Designing a small binder for an Oceanobacillus DnaA N-terminal domain-containing protein

This site mixes two kinds of chemistry. Aromatic and aliphatic side chains, which favor being covered, lie among acidic and basic ones, which need water or a polar partner. A binder has to accommodate both.

The target is a DnaA N-terminal domain-containing protein from Oceanobacillus: MGIWQKVLEKISYQISKPSFDTWFKKTTAEFVEDALTVYSSSEFTIDWLKEKYSTLIAESVKEVTGEDYSIHFEVTEENEKLASIFPNAYFESSPNDTDSISRLERKIDRLEQKIQQLINVKRLDERAEQLEERISKLEEKVK

The starting design is a 72-residue minibinder with three helices: SPPMTAAEYAAAIARLVRLSNDGAATAEELLSGAERLVEALEVQLEDEPGNEELKDDLEILRFFIRWVRRRQ

Structure prediction before any mutation:
């Protein structure tokens, strides 16, 4: 098990599984001298990891290696990173993996539609409350 | 209908991030979606003020909004 995989295992016990799967599961890292560089294909993920998880990463790395590393973050192309890890194999996902990803995307799209519907309902409720307040004020003045 | 869980908000956030990463949505669309989620979370947190997972989702969304705006 590589050092970064040991670090990821420790991080996985410190945060929720959804958070780990979202932010850490697809990362790779490179250790050179006293520096660690963490890679992701998502620019937002890199900036979020830097903002939220720099301390957790540094602590977890120290726990696994016994050394203090300076932590850096870089965006990388997904294909280049996979090729550097598995230099002779990786452009094809299995058909099962592709079907599973498609099903997850459809579920997320349905959840987004539900969120939009909730937002629209709450917006309508707020407008109704504003109208009731205006009507109440007008009724007072007519008295 | 039941209120959304923290996991459902997290899934919606991950969707916005994926849309951004794939170039499949404009900044305007990303901001509109994220701001709608912020509104929903803020309302829900009035009813559940101790829900730390919802607070975490709100933090991510607010960071995402700033991040998208910086890139315009």
């Amino acid at each position: 098990m590589g050092i970064w995989q040991k670090v990821l295992e420790k991080i996985s016990y410190q945060i929720s599984k959804p958070s780990f799967d979202t932010w850490f599961k697809k990362t790779t890292a490179e250790f050179v001298e006293d520096a660690l560089t963490v890679y992701s294909s998502s620019e937002f993920t890199i900036d979020w990891l830097k903002e939220k998880y720099s301390t957790l990463i540094a602590e977890s790395v120290k726990e696994v290696t016994g050394e203090d590393y300076s932590i850096h973050f870089e965006v990388t192309e997904e294909n280049e990173k996979l090729a550097s890890i598995f230099p002779n194999a990786y452009f094809e996902s299995s058909p099962n993996d592709t079907d599973s990803i498609s099903r997850l995307e459809r579920k997320i799209d349905r959840l987004e539609q539900k969120i939009q519907q909730l937002i629209n309902v709450k917006r309508l409720d707020e407008r109704a409350e504003q109208l009731e307040e205006r009507i109440s004020k007008l009724e007072e003045k007519v008295k | 209908s039941p209120p959304m869980t923290a996991a459902e908000y997290a899934a919606a956030i991950a969707r916005l991030v994926r849309l951004s990463n794939d170039g499949a949505a404009t900044a305007e669309e990303l901001l509109s979606g994220a701001e709608r989620l912020v509104e929903a979370l803020e309302v829900q947190l009035e009813d559940e003020p101790g829900n730390e997972e919802l607070k975490d989702d709100l933090e991510i969304l607010r960071f995402f909004i700033r991040w998208v705006r910086r890139r315009q």

All structures and binding outcomes here are computed, and none has been checked by experiment. Each variant is built on and compared with the template, the best design so far. Edits are always to the binder, and target residues are marked as such.

Problem: Before I order L16A, does it hurt binding?

Solution: Yes, predicted binding suffers badly, and no reliable pose emerges. L16, in helix 1, has no steady target contact, so the interface does not explain the loss. The leucine may support the binder's own fold.

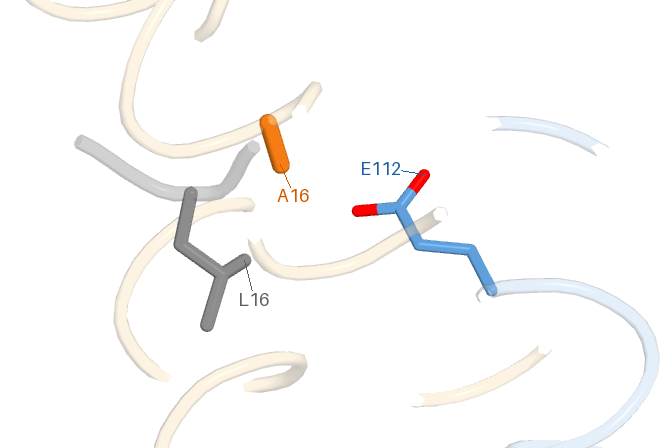
L16A on the template's pose near target E112, with the old side chain gray, the new one orange and the target's residues blue. Dashes in these pictures mark polar contacts in a single prediction; the text follows the consensus of the predictions, so the two can differ.

Problem: Is there any binding benefit from A11R with R15N?

Solution: No benefit and no harm are predicted, so the template stays. In helix 1, N15 loses the salt bridge that R15 makes with target E112, and position 11 has no steady contact either way. The binder adopts a different pose, which may compensate for the lost bridge.

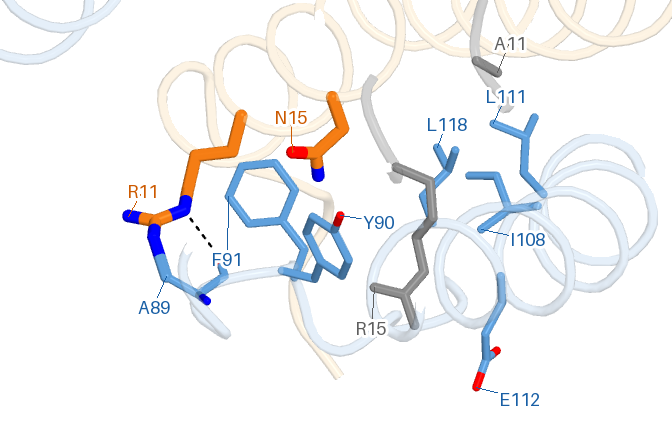
A11R and R15N, with target residues including I108, L111 and E112.

Problem: Should I worry about F63D?

Solution: Yes, binding is predicted to worsen sharply, with no dependable pose. F63, in helix 3, rests against target F44, D47, W48 and E51. Aspartate probably fails because it removes the ring from this aromatic patch and brings negative charge toward acidic neighbors.

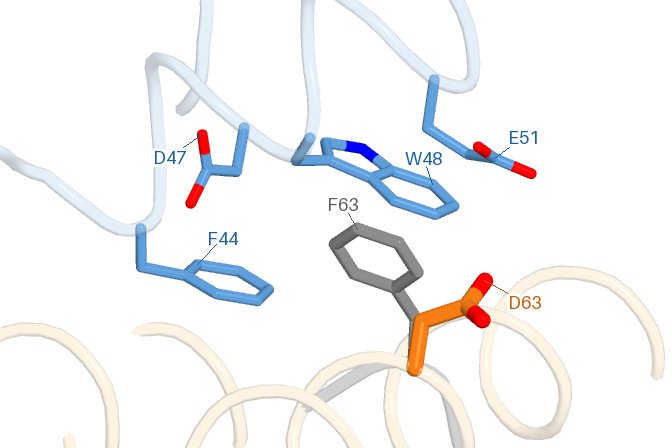
F63D on the template's pose, with target F44, D47, W48 and E51.

Problem: Before A11I goes on the order sheet, does it cost any binding?

Solution: No, it is essentially neutral in the prediction and is not kept. Unlike alanine, isoleucine at this helix 1 position reaches target L104, in a shifted pose. The added hydrophobic contact apparently brings no net gain.

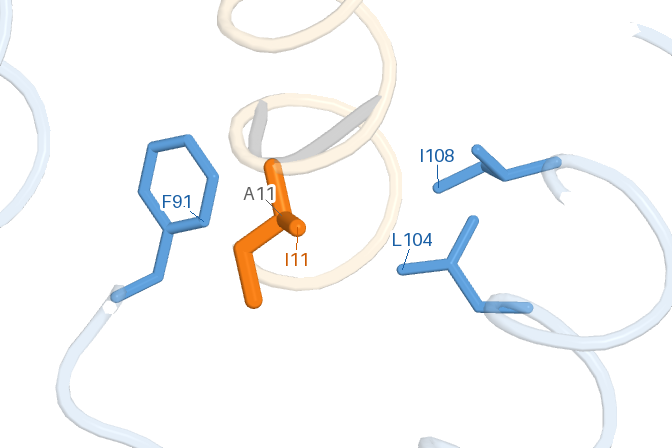
A11I, with target F91, L104 and I108.

Problem: Does binding gain anything from L37Y with E59I?

Solution: Nothing, as the pair is a major predicted liability and leaves the pose uncertain. L37, in helix 2, only grazes target I119. E59, in helix 3, lies against target W48 and forms a salt bridge with target K52. Isoleucine cannot make that bridge, and tyrosine may crowd its neighbors, so either edit could be responsible.

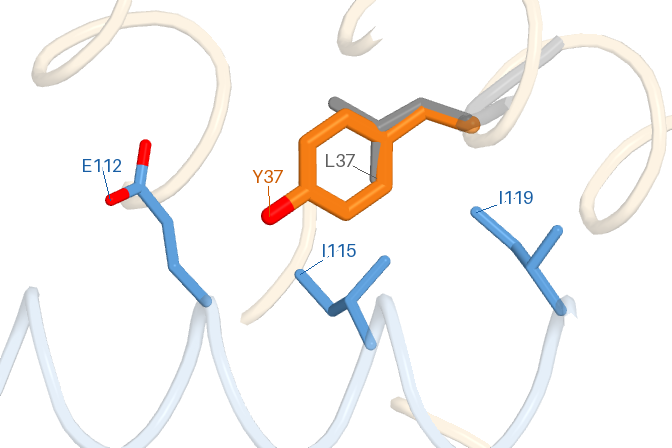
L37Y on the template's pose, with target E112, I115 and I119.

Problem: Should R36K with F63L concern me?

Solution: Yes, modelled binding falls steeply and no convincing pose remains. R36, in helix 2, leans on target I119, while F63 covers the patch around target F44 and W48. Lysine keeps the charge and leucine stays hydrophobic, but both change shape. Their effects cannot be separated here.

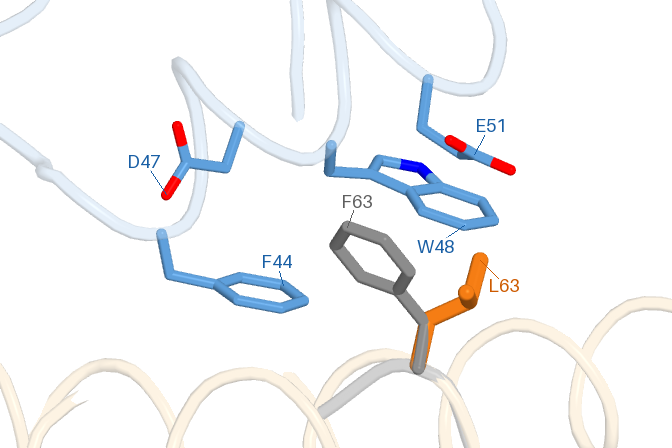
F63L on the template's pose, with target F44, D47, W48 and E51.

Problem: Before I order N21T with I60F, do they hurt binding?

Solution: Yes, predicted binding is far worse, without a trustworthy pose. In the template, N21 of helix 1 touches target S42, and I60 of helix 3 sits against target W23 and W48. Phenylalanine may be too bulky beside those tryptophans, though threonine could also disturb the polar contact.

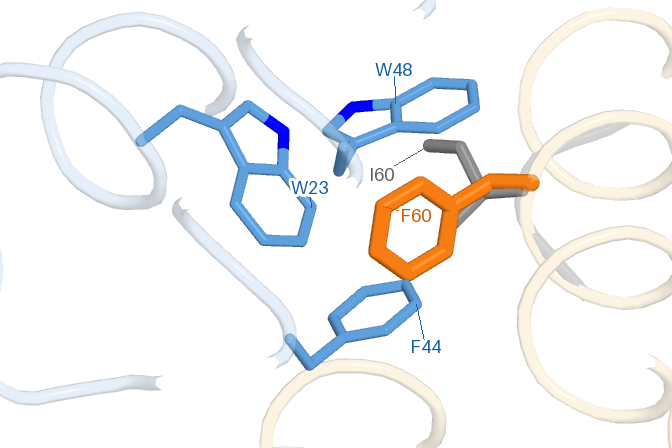
I60F on the template's pose, with target W23, F44 and W48.

Problem: Is there any benefit from A40G?

Solution: Yes, there is a predicted benefit, and this variant becomes the template. Neither alanine nor glycine at this helix 2 position makes steady contact with the target, so direct contacts do not explain it. The pose shifts, and losing the methyl group perhaps lets the helices settle differently.

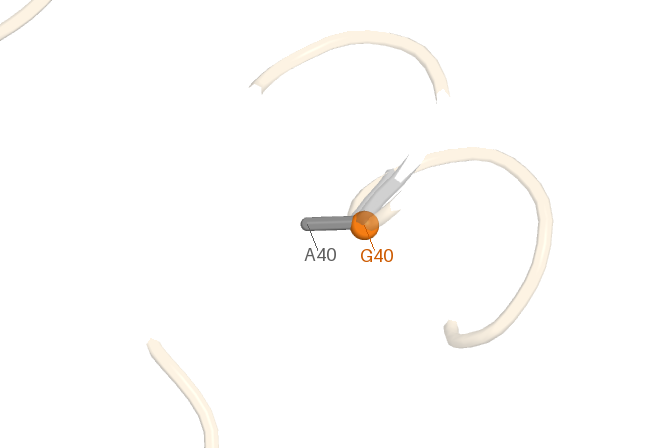
A40G, with no target residue close enough to be drawn.

Problem: Should I be uneasy about E35R with I60T?

Solution: No, they are expected to enhance binding, and both join the template. Position 35, in helix 2, reverses its charge but still has no steady target contact. T60 touches target W23, F44 and W48, just as I60 does in the outgoing template. As the pose shifts, binder I13 gains packing against target W23, and binder E59 against target K52. The smaller threonine may let the surfaces fit more closely, but neither edit can be credited alone.

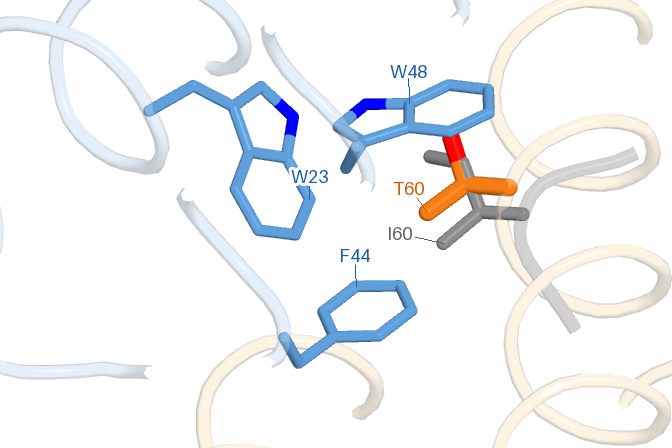
I60T, with target W23, F44 and W48.

Problem: Before I commit to E59R with F63L, do they harm binding?

Solution: Yes, computed binding suffers severely, and the binder finds no reliable pose. E59 lies against target W48 and pairs with target K52, so arginine would turn an attraction into a likely repulsion. Leucine again removes the ring that meets target F44 and W48. Either change could account for the loss.

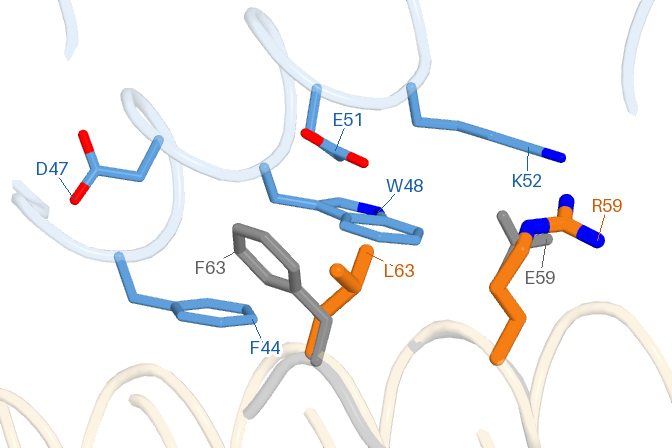
E59R and F63L on the template's pose, with target F44, D47, W48, E51 and K52.

Problem: Do V43R and Q72A bring any binding benefit?

Solution: The prediction shows neither benefit nor harm, and the template stands. Position 43, in helix 2, and position 72, at the chain's end, lack steady target contacts before and after. That is consistent with an unchanged outcome, although the pose moves.

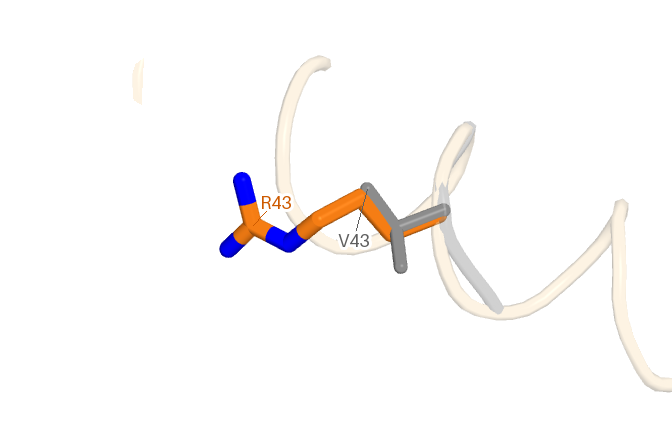
V43R, with no target residue close enough to be drawn.

Problem: Is F63A anything to worry about?

Solution: Yes, binding is predicted to be much weaker, with no credible pose. A methyl group cannot span target F44, D47, W48 and E51 as phenylalanine does. Since alanine is uncharged, this suggests that losing the ring is damaging even without the repulsion aspartate might add.

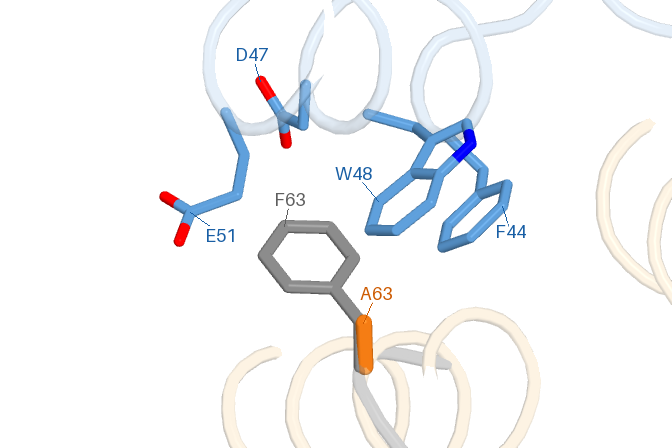
F63A on the template's pose, with target F44, D47, W48 and E51.

Problem: Before I order N21H, does it set binding back?

Solution: No, predicted binding is about the same, and the edit is left out. Asparagine sits against target S42, whereas histidine just brushes target S41 in a shifted pose. This loop contact seems to tolerate another polar side chain.

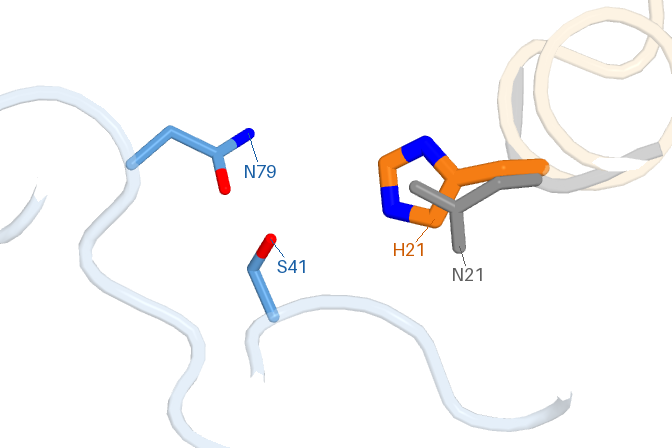
N21H, with target S41 and N79.

Problem: Is anything gained from F63I?

Solution: No, it is a serious predicted liability, and the pose becomes unreliable. Isoleucine is hydrophobic, but it is branched and lacks the flat face that phenylalanine presents to target F44 and W48. The position appears to need the ring's size and shape as well as its hydrophobicity.

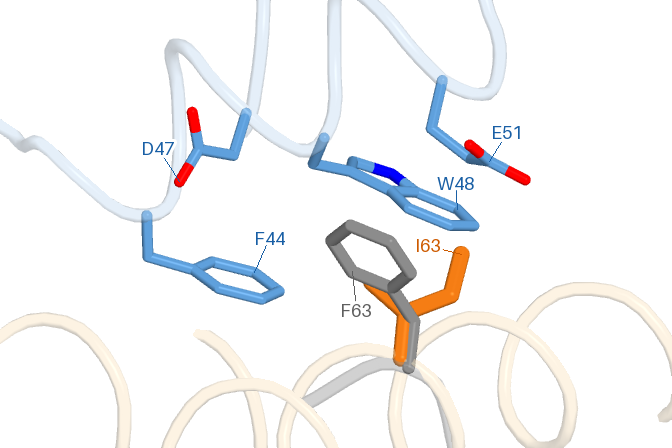
F63I on the template's pose, with target F44, D47, W48 and E51.

Problem: Should I worry about A10L?

Solution: No, it should enhance binding according to the prediction, and it enters the template. A10, in helix 1, only skims target P18 and T22. Leucine packs against both and extends to target S19 and W23, while binder A7 gains contact with target P18. The longer nonpolar side chain probably fills space that alanine leaves open.

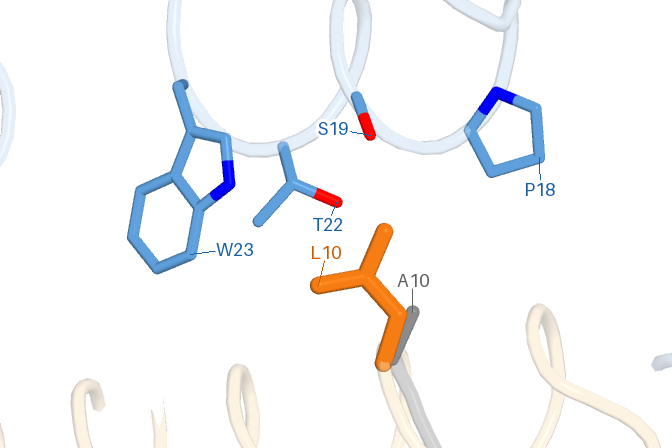
A10L, with target P18, S19, T22 and W23.

Problem: Before N21Q and D56E go on the order sheet, do they hurt binding?

Solution: No, the pair is computed to be essentially neutral and is not carried forward. Q21 keeps asparagine's hydrogen bond to the backbone of target S41 and its contact with target S42, and adds another hydrogen bond to target S41. In helix 3, E56 trades aspartate's salt bridge with target K52 for packing against it and a hydrogen bond to target Y53. The pose differs, and the gains and losses may cancel.

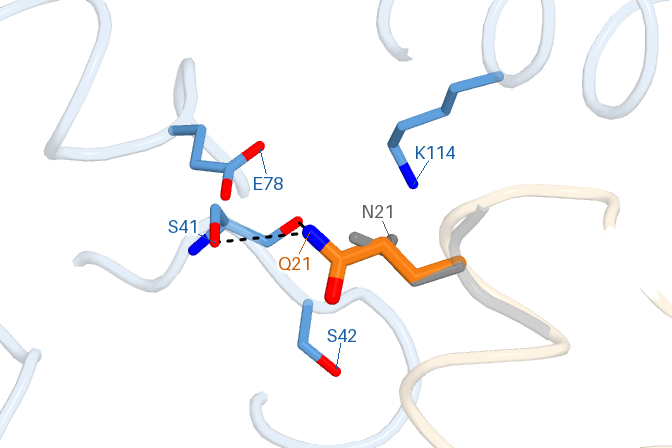
N21Q, with target residues including S41 and S42.

The best design overall carries A10L, E35R, A40G and I60T. Its modelled interface is confident, and its predicted binding is far better than that of the starting design.

Its sequence is: SPPMTAAEYLAAIARLVRLSNDGAATAEELLSGARRLVEGLEVQLEDEPGNEELKDDLETLRFFIRWVRRRQ

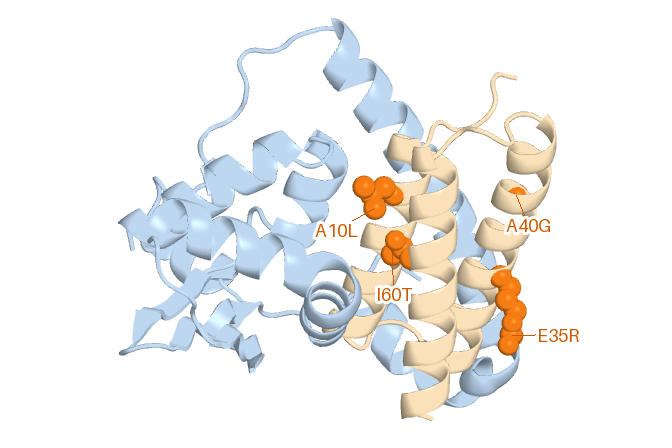
The final complex, with the target pale blue, the binder pale orange and side chains that differ from the start as orange spheres.

The predictions favor a binder that covers the target's aromatic patch of W23, F44 and W48. Phenylalanine at binder position 63 is the clearest requirement, with binder V17, F64 and W67 also meeting target F44. Binder position 60 accommodates a compact threonine, and position 10 favors leucine reaching toward target P18 and W23. Glycine at binder position 40 helps for reasons the contacts do not reveal.

Around this core, the final model pairs opposite charges: binder D56 and E59 with target K52, binder R71 with target E43, and binder E29 with target R123. Binder position 21 accepts asparagine, histidine or glutamine beside the target's S41 loop.

The predictions argue against shrinking binder L16 to alanine or replacing binder F63 with a small, acidic or aliphatic residue. Removing the acid at binder position 59 or placing a bulky ring at 60 also looks risky, though those edits appear only alongside others.